The starting design was a 63-residue minibinder with two helices, set against a helical patch of a relaxase from Faecalibacterium.

Target sequence: MTDEDALNQRITELETKYHDSLAVVKDLEGRMKANKELRYHVAAYTSTKNVAQQLKTAKRPAAFEEQHRAELTAYRVAAAYFKANNITKLPSPKNLEAEYAQLASEKAKFYEQYKEAKEELLKLKTAKQNVASFFREEEPAQQER

Starting binder: DTAEFLSGFSPEELARAYKIQKRVMKIMDENGDDDDEDDDDESDDEMMVQILEAIKEVAKEEA

A model of the two together, with the target as the first chain:
């Protein structure tokens, strides 16, 4: 096994770690975004549910609808979101906050692995390039003799 | 990019929903994600009032 083979093997190992860590970071970012979206719809639903309930007993439902169209829109969009995501029991805001914190902690861990692999990879690729440049500088002029 | 759960809403409703979501998420980020350890029920009630008022403000802008 040559020193060049060992260097190339280490570069390959770091490229794999770099790509795998980045993929995990991107997955966690997507799950954090989904968590934030769910937290919004829970808050929107909870804050407007009393208005939506009042519509059921409104003496002038069309006028009530017009007066509260923003609240009712937020309520109905949240309800549609829960149905589309098969959410039958609303999660607590505190549990969603805890989940977000856990995802952020895991992301920080894999982001550090990504950074370490990226930095070491840069060093090894630079070292490989410097060795190649050194041999090129030591050669006699490769132009006509 | 097309959210299936929004298929039953008019373009006007979707524009309204988008404005509401942006305003409310900004309120939630300012009040809930600063790691302030809020065990205070009164703080949660105040945030819900802010959220409801932000929703109402969107309707006034469209009037």
């Amino acid at each position: 096994m040559t020193d060049e083979d060992a260097l190339n093997q280490r570069i390959t190992e770091l490229e794999t770690k770099y790509h795998d860590s980045l993929a995990v970071v991107k997955d966690l970012e997507g799950r954090m975004k989904a968590n934030k979206e769910l937290r919004y719809h829970v808050a929107a639903y909870t804050s407007t549910k009393n208005v939506a309930q009042q519509l059921k007993t409104a003496k002038r439902p069309a006028a009530f609808e017009e007066q509260h169209r923003a609240e009712l829109t937020a309520y109905r969009v949240a309800a549609a979101y829960f149905k589309a995501n098969n959410i039958t029991k609303l999660p607590s805001p505190k549990n969603l906050e805890a989940e977000y914190a856990q995802l952020a902690s895991e992301k920080a861990k894999f982001y550090e692995q990504y950074k370490e692999a990226k930095e070491e990879l840069l060093k090894l690729k630079t070292a490989k390039q410097n060795v190649a440049s050194f041999f090129r500088e030591e050669e006699p002029a490769q132009q006509e003799r | 990019d097309t959210a299936e759960f929004l298929s039953g809403f008019s373009p006007e409703e979707l524009a309204r929903a988008y404005k509401i979501q942006k305003r409310v998420m900004k309120i939630m980020d300012e009040n809930g994600d600063d790691d302030d350890e809020d065990d205070d029920d009164e703080s949660d009630d105040e945030m819900m009032v802010q959220i409801l008022e932000a929703i109402k403000e969107v309707a006034k802008e469209e009037a």

The binder's Phe5 and Phe9, in its opening loop, rested on the target's Arg76, Val77, Ala80, Tyr81 and Ala84. Its first helix gathered Ile20, Gln21, Val24, Met25 and Met28 around the target's Tyr40, and its second laid Ile55 against the target's Ala70 and Glu71. Nothing was measured in the lab: all structures were predicted, and each effect was judged from the computed interface. Every mutant was built on and compared with the best design so far, the template.

## Positions 48 and 52

Changing methionine 48 to glutamine and leucine 52 to phenylalanine gave a mutant that scored far below the template. In the second helix, Met48 had touched the target's Ala43, while Leu52 only grazed the target. The mutant could not be placed reliably, leaving the cause unclear.

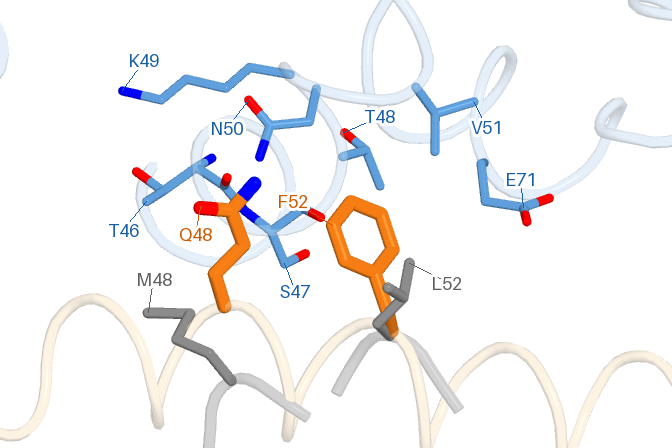
Gln48 and Phe52 laid onto the earlier pose near the target's Ser47, Thr48 and Glu71, with old side chains gray, new ones orange and target residues blue. In every panel, a dashed line is a polar contact in that particular model; only those that persist from model to model count as bonds in the text.

## Positions 9 and 29

Phenylalanine 9 to tyrosine, with aspartate 29 to serine, ranked far worse. Phe9 had lain against the target's Arg76, Val77 and Ala80, and Asp29 had formed a salt bridge with its Lys36. No dependable pose emerged, but either a hydroxyl in a greasy spot or the missing charge could have hurt.

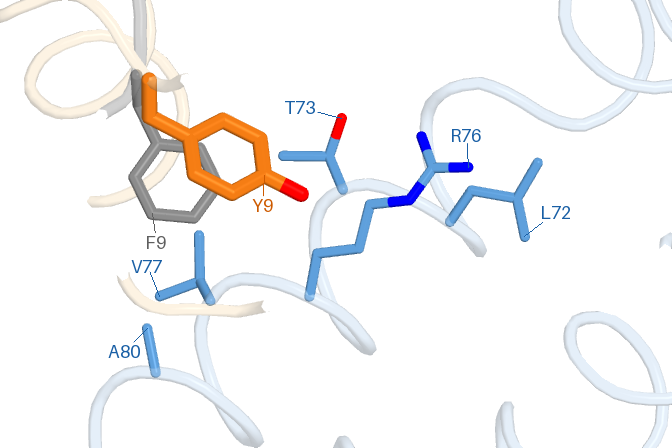
Phenylalanine 9 to tyrosine, laid onto the earlier pose beside the target's Arg76, Val77 and Ala80.

## Positions 51 and 59

With isoleucine 51 to methionine and alanine 59 to histidine, the design scored far below the template. Both second-helix positions had been marginal. Met51 now reached the target's Tyr40, His41 and Ala44, and His59 hydrogen-bonded to its Thr73. These contacts came in a different pose, so the longer side chains may not have fitted the original one.

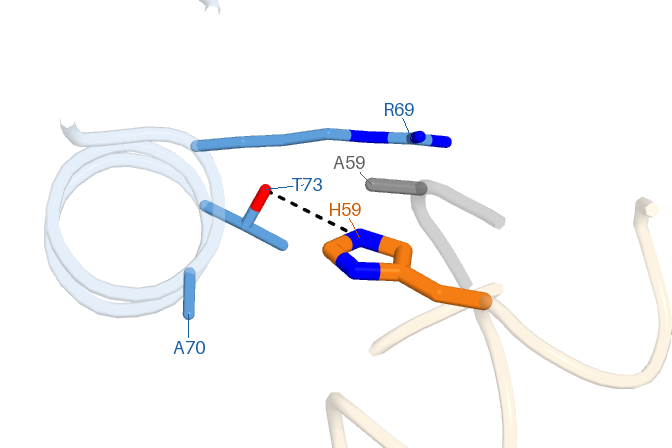
Alanine 59 to histidine by the target's Arg69, Ala70 and Thr73, with the old binder laid onto the new pose.

## Positions 52 and 62

Leucine 52 to tyrosine and glutamate 62 to aspartate left the ranking about level. Tyr52 settled against the target's Ser47 and Val51 and hydrogen-bonded to Glu71, while Asp62, like the glutamate, just brushed Arg69. The added contacts brought no net gain, and the template stayed.

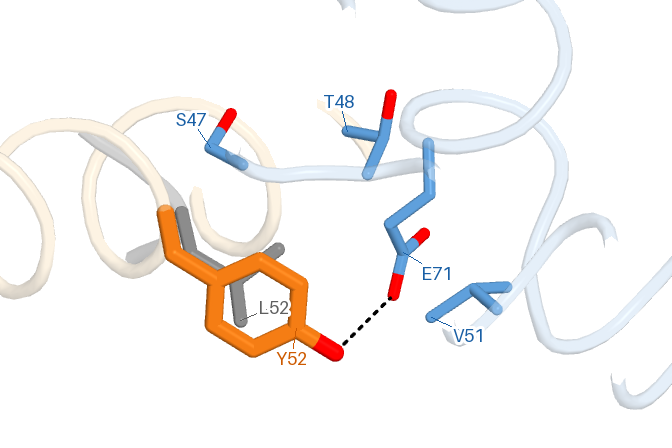
Leucine 52 to tyrosine among the target's Ser47, Thr48, Val51 and Glu71.

## Positions 9 and 56

The mutant carrying phenylalanine 9 to tryptophan and lysine 56 to histidine ranked far worse. It had no trustworthy pose. Lys56 had hardly met the target's Glu71, whereas Phe9 was well seated, making the larger ring the likelier, though unproven, cause.

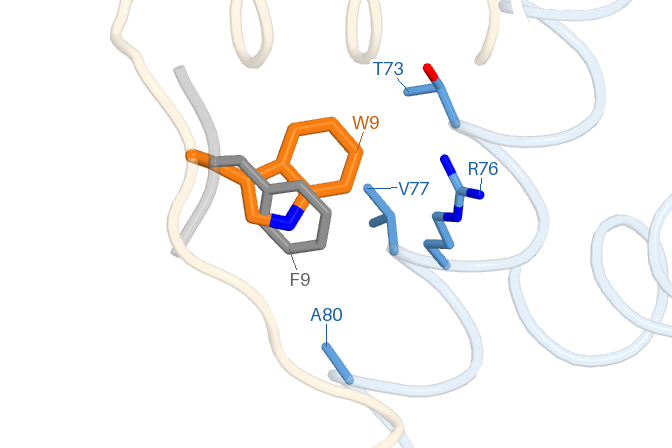
Phenylalanine 9 to tryptophan, laid onto the earlier pose near the target's Arg76, Val77 and Ala80.

## Positions 24 and 25

Valine 24 to tryptophan plus methionine 25 to tryptophan scored below the template. Trp24 still met the target's Tyr40, but Trp25 kept only Lys36. The binder shifted, and its Met28 came away from the target's Arg39 and Tyr40. Two bulky rings probably crowded this stretch of the first helix.

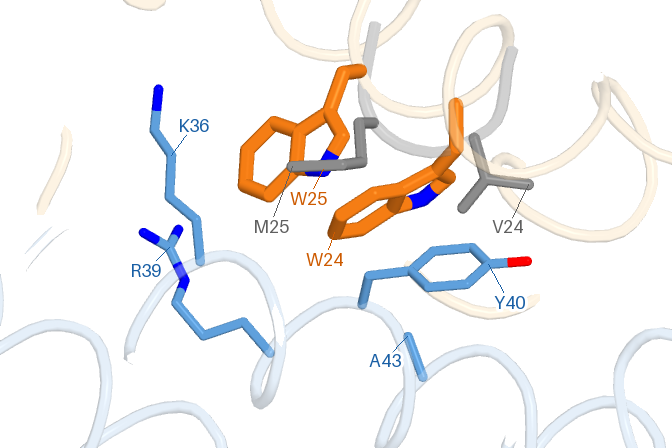
Valine 24 and methionine 25, each changed to tryptophan, near the target's Lys36 and Tyr40.

## Positions 21 and 55

Pairing glutamine 21 to tyrosine with isoleucine 55 to threonine ranked far worse. Gln21 had leaned on the target's Tyr40, and Ile55 on Ala70 and Glu71. Extra bulk at the first site or lost hydrophobic surface at the second might explain it, but the predicted placement was too uncertain to tell.

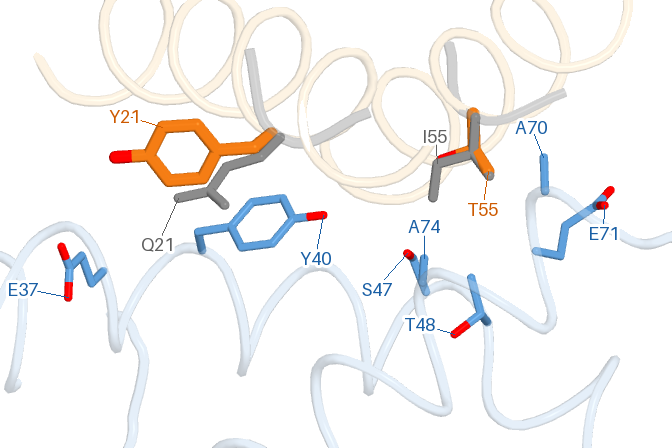
Glutamine 21 to tyrosine and isoleucine 55 to threonine, with the target's Glu37, Tyr40, Ala70 and Glu71.

## Positions 16 and 33

After arginine 16 to alanine and aspartate 33 to serine, the mutant scored far below the template. Despite the like charge of the target's Arg69, Arg16 had lain along that residue, Ala70 and Thr73, hydrogen-bonding to the threonine. Ala16 held none of these. Position 33 made no lasting contact either way, which pointed to the arginine as the important loss.

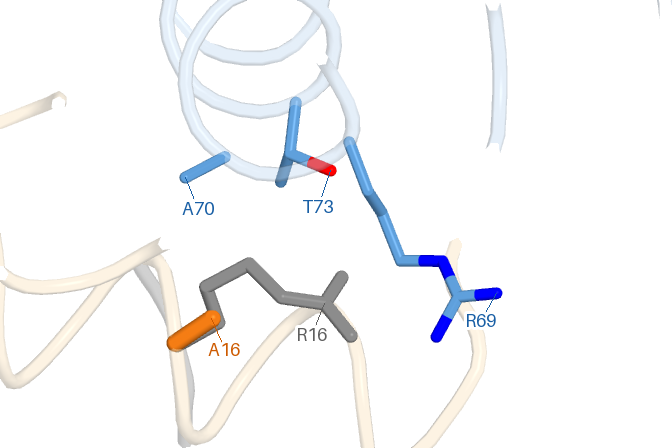
Arginine 16 to alanine opposite the target's Arg69, Ala70 and Thr73.

## Positions 1 and 21

Aspartate 1 to asparagine, together with glutamine 21 to lysine, ranked better. Lys21 preserved the contact with the target's Tyr40 and added a salt bridge to Glu37, while Asn1 only skimmed Ala84 and Asn85. Lysine suits such a spot, with a carbon chain to lie on the ring and a charged tip for the acid, so it plausibly supplied the gain. Both mutations entered the template.

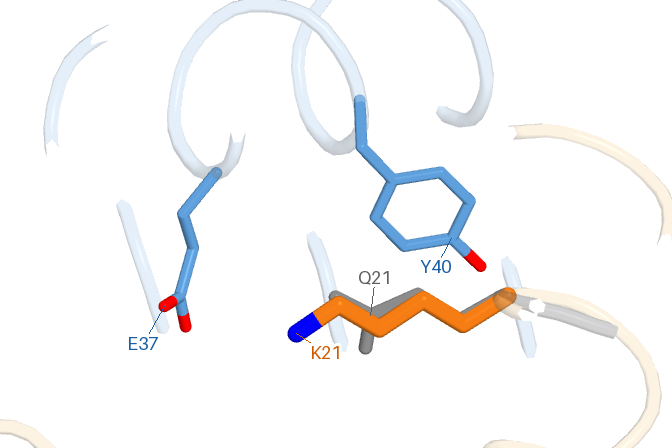
Glutamine 21 to lysine beside the target's Glu37 and Tyr40.

## Positions 5 and 48

The combination of phenylalanine 5 to tyrosine and methionine 48 to lysine scored above the template. Tyr5 stayed on the target's Ala80 and Tyr81 and gained hydrogen bonds to Glu37 and His41. Lys48 gave up methionine's hold on the target's Ala43 and Ser47, keeping only glancing contacts. The new hydroxyl seemed the likelier source of improvement, though it was not tested alone. This mutant became the template.

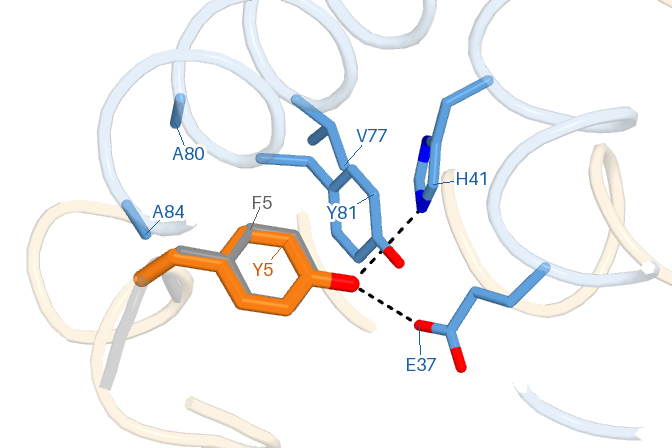
Phenylalanine 5 to tyrosine with the target's Glu37, His41, Ala80 and Tyr81.

## Positions 56 and 59

Lysine 56 to arginine and alanine 59 to glutamine together ranked worse. In this template Lys56 rested on the target's Glu71, a contact Arg56 did not keep. Gln59 hydrogen-bonded to the backbone of the target's Gln67, but across the interface the binder's Tyr5 lost its hydrogen bonds, which may have outweighed that.

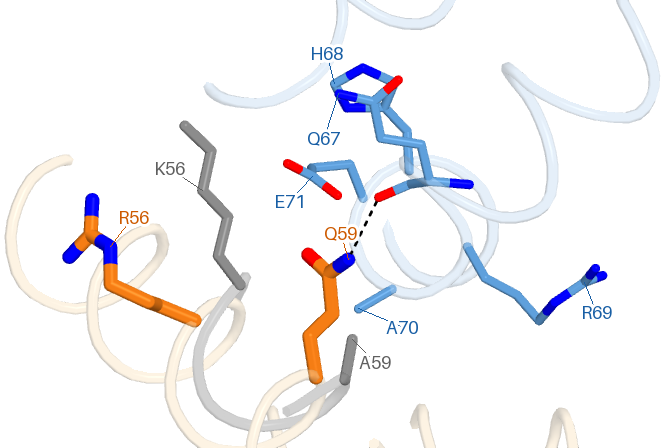
Lysine 56 to arginine and alanine 59 to glutamine along the target's Gln67 to Glu71.

## Positions 28 and 59

Methionine 28 to leucine, alongside alanine 59 to glutamine, scored about even with the template, which was kept. Leu28 retained the target's Arg39 and Ala43, lost Tyr40, and made a backbone hydrogen bond to Arg39. Gln59 bonded to the target's backbone around Arg69, while the binder's Glu62 lost a salt bridge to that arginine. With Gln59 tolerated here, Arg56 looked the more suspect mutation in the previous mutant.

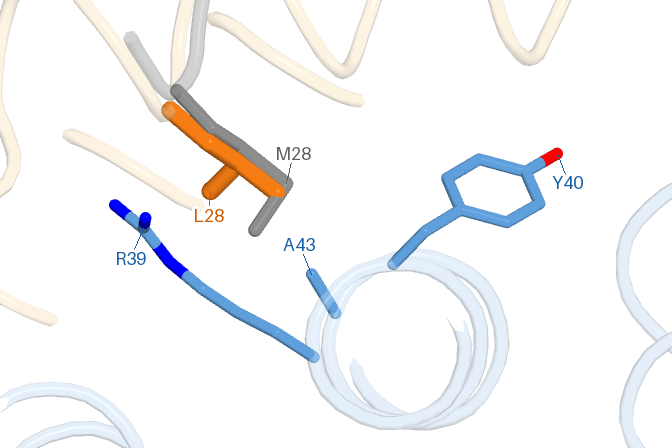
Methionine 28 to leucine against the target's Arg39, Tyr40 and Ala43.

## Positions 16 and 25

A mutant with arginine 16 to methionine and methionine 25 to histidine scored below the template. Met16 still covered the target's Arg69 and Ala70 but lost Thr73, hydrogen bond included. His25, like the earlier tryptophan, touched the target's Lys36 without Tyr40. Either loss could have contributed.

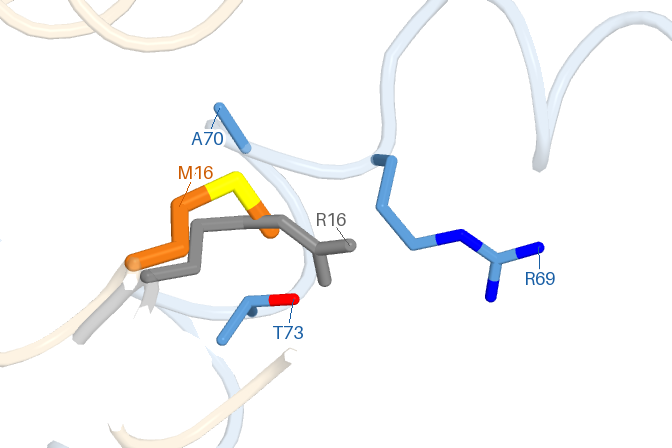
Arginine 16 to methionine near the target's Arg69, Ala70 and Thr73.

## Positions 1 and 16

Asparagine 1 to phenylalanine, with arginine 16 to lysine, ranked far worse. Phe1 found the target's Ala34 and Tyr81, but Lys16 held only Ala70. As with alanine and methionine, the Thr73 hydrogen bond was gone, suggesting that arginine's reach and broad hydrogen-bonding tip mattered more than its charge.

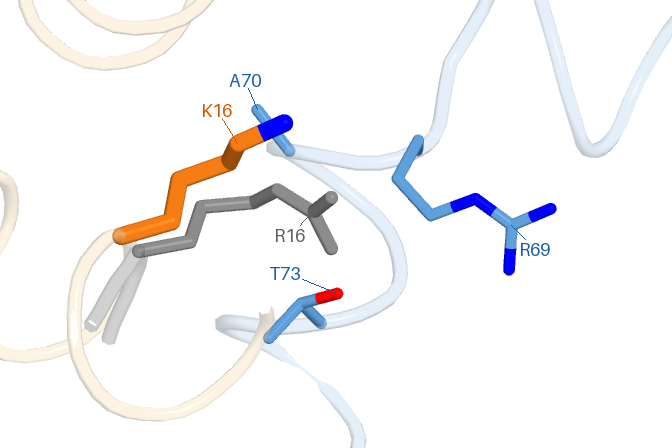
Arginine 16 to lysine facing the target's Arg69, Ala70 and Thr73.

## Positions 52 and 62 again

Leucine 52 to phenylalanine and glutamate 62 to proline put the score far below the template's. Phe52 met the target's Ser47 and Val51, as tyrosine had, but lacked the hydroxyl for Glu71. Pro62 gave up the salt bridge to the target's Arg69 and may have disturbed the helix end. That bridge had been lost before without a net cost, and both Phe52 mutants fared badly, so the ring remained suspect too.

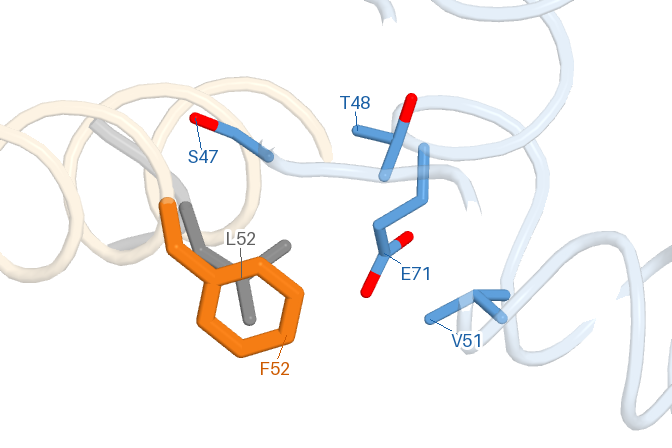
Leucine 52 to phenylalanine beside the target's Ser47, Val51 and Glu71.

## Positions 5 and 9

Tyrosine 5 to tryptophan with phenylalanine 9 to tyrosine ranked far worse. Trp5 spread over the target's Val77, Ala80, Tyr81 and Ala84 but made no hydrogen bonds to Glu37 or His41. Tyr9 kept Val77 and lost Arg76 and Ala80. The wider coverage at position 5 apparently could not make up for these losses.

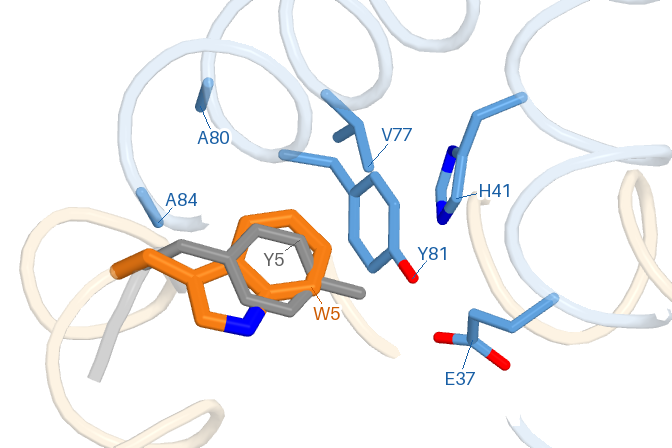
Tyrosine 5 to tryptophan amid the target's Glu37, His41, Val77, Ala80, Tyr81 and Ala84.

## The resulting design

The best design carried aspartate 1 to asparagine, phenylalanine 5 to tyrosine, glutamine 21 to lysine and methionine 48 to lysine. It ranked far better than the start, with a confidently predicted interface.

Final binder: NTAEYLSGFSPEELARAYKIKKRVMKIMDENGDDDDEDDDDESDDEMKVQILEAIKEVAKEEA

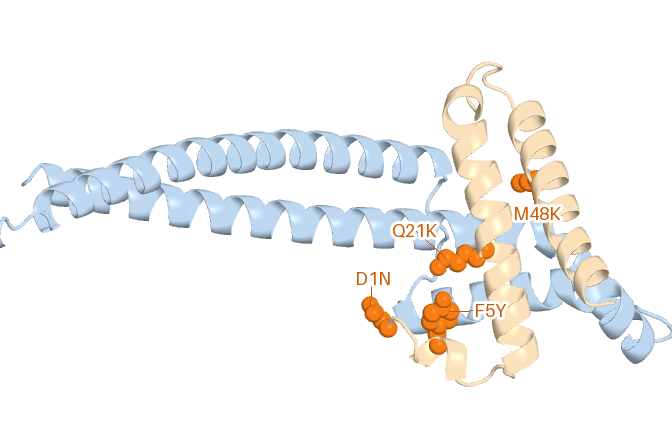
The final complex, with the target pale blue, the binder pale orange and the side chains that differ from the start as orange spheres.

## What this target wants

Since mutations came in pairs, preferences at single positions are inferences. The predictions favored keeping existing packing while adding polar partners for the target's Glu37: a binder tyrosine at 5, which also reached His41, and a lysine at 21. They favored phenylalanine at 9 on the target's Arg76, Val77 and Ala80, and arginine at 16 bonded to its Thr73. The rest of the interface relied on nonaromatic hydrophobic side chains at binder positions 20, 24, 25 and 28 around the target's Tyr40, Ile55 on its Ala70, and Asp29 and Lys56 facing its Lys36 and Glu71.

The predictions argued against larger rings at 9, tryptophan at 5, rings at 24 and 25, and trading Arg16 for alanine, methionine or even lysine. They also gave no reward to mutants with larger side chains at 51, 52 or 59, despite the extra contacts those made.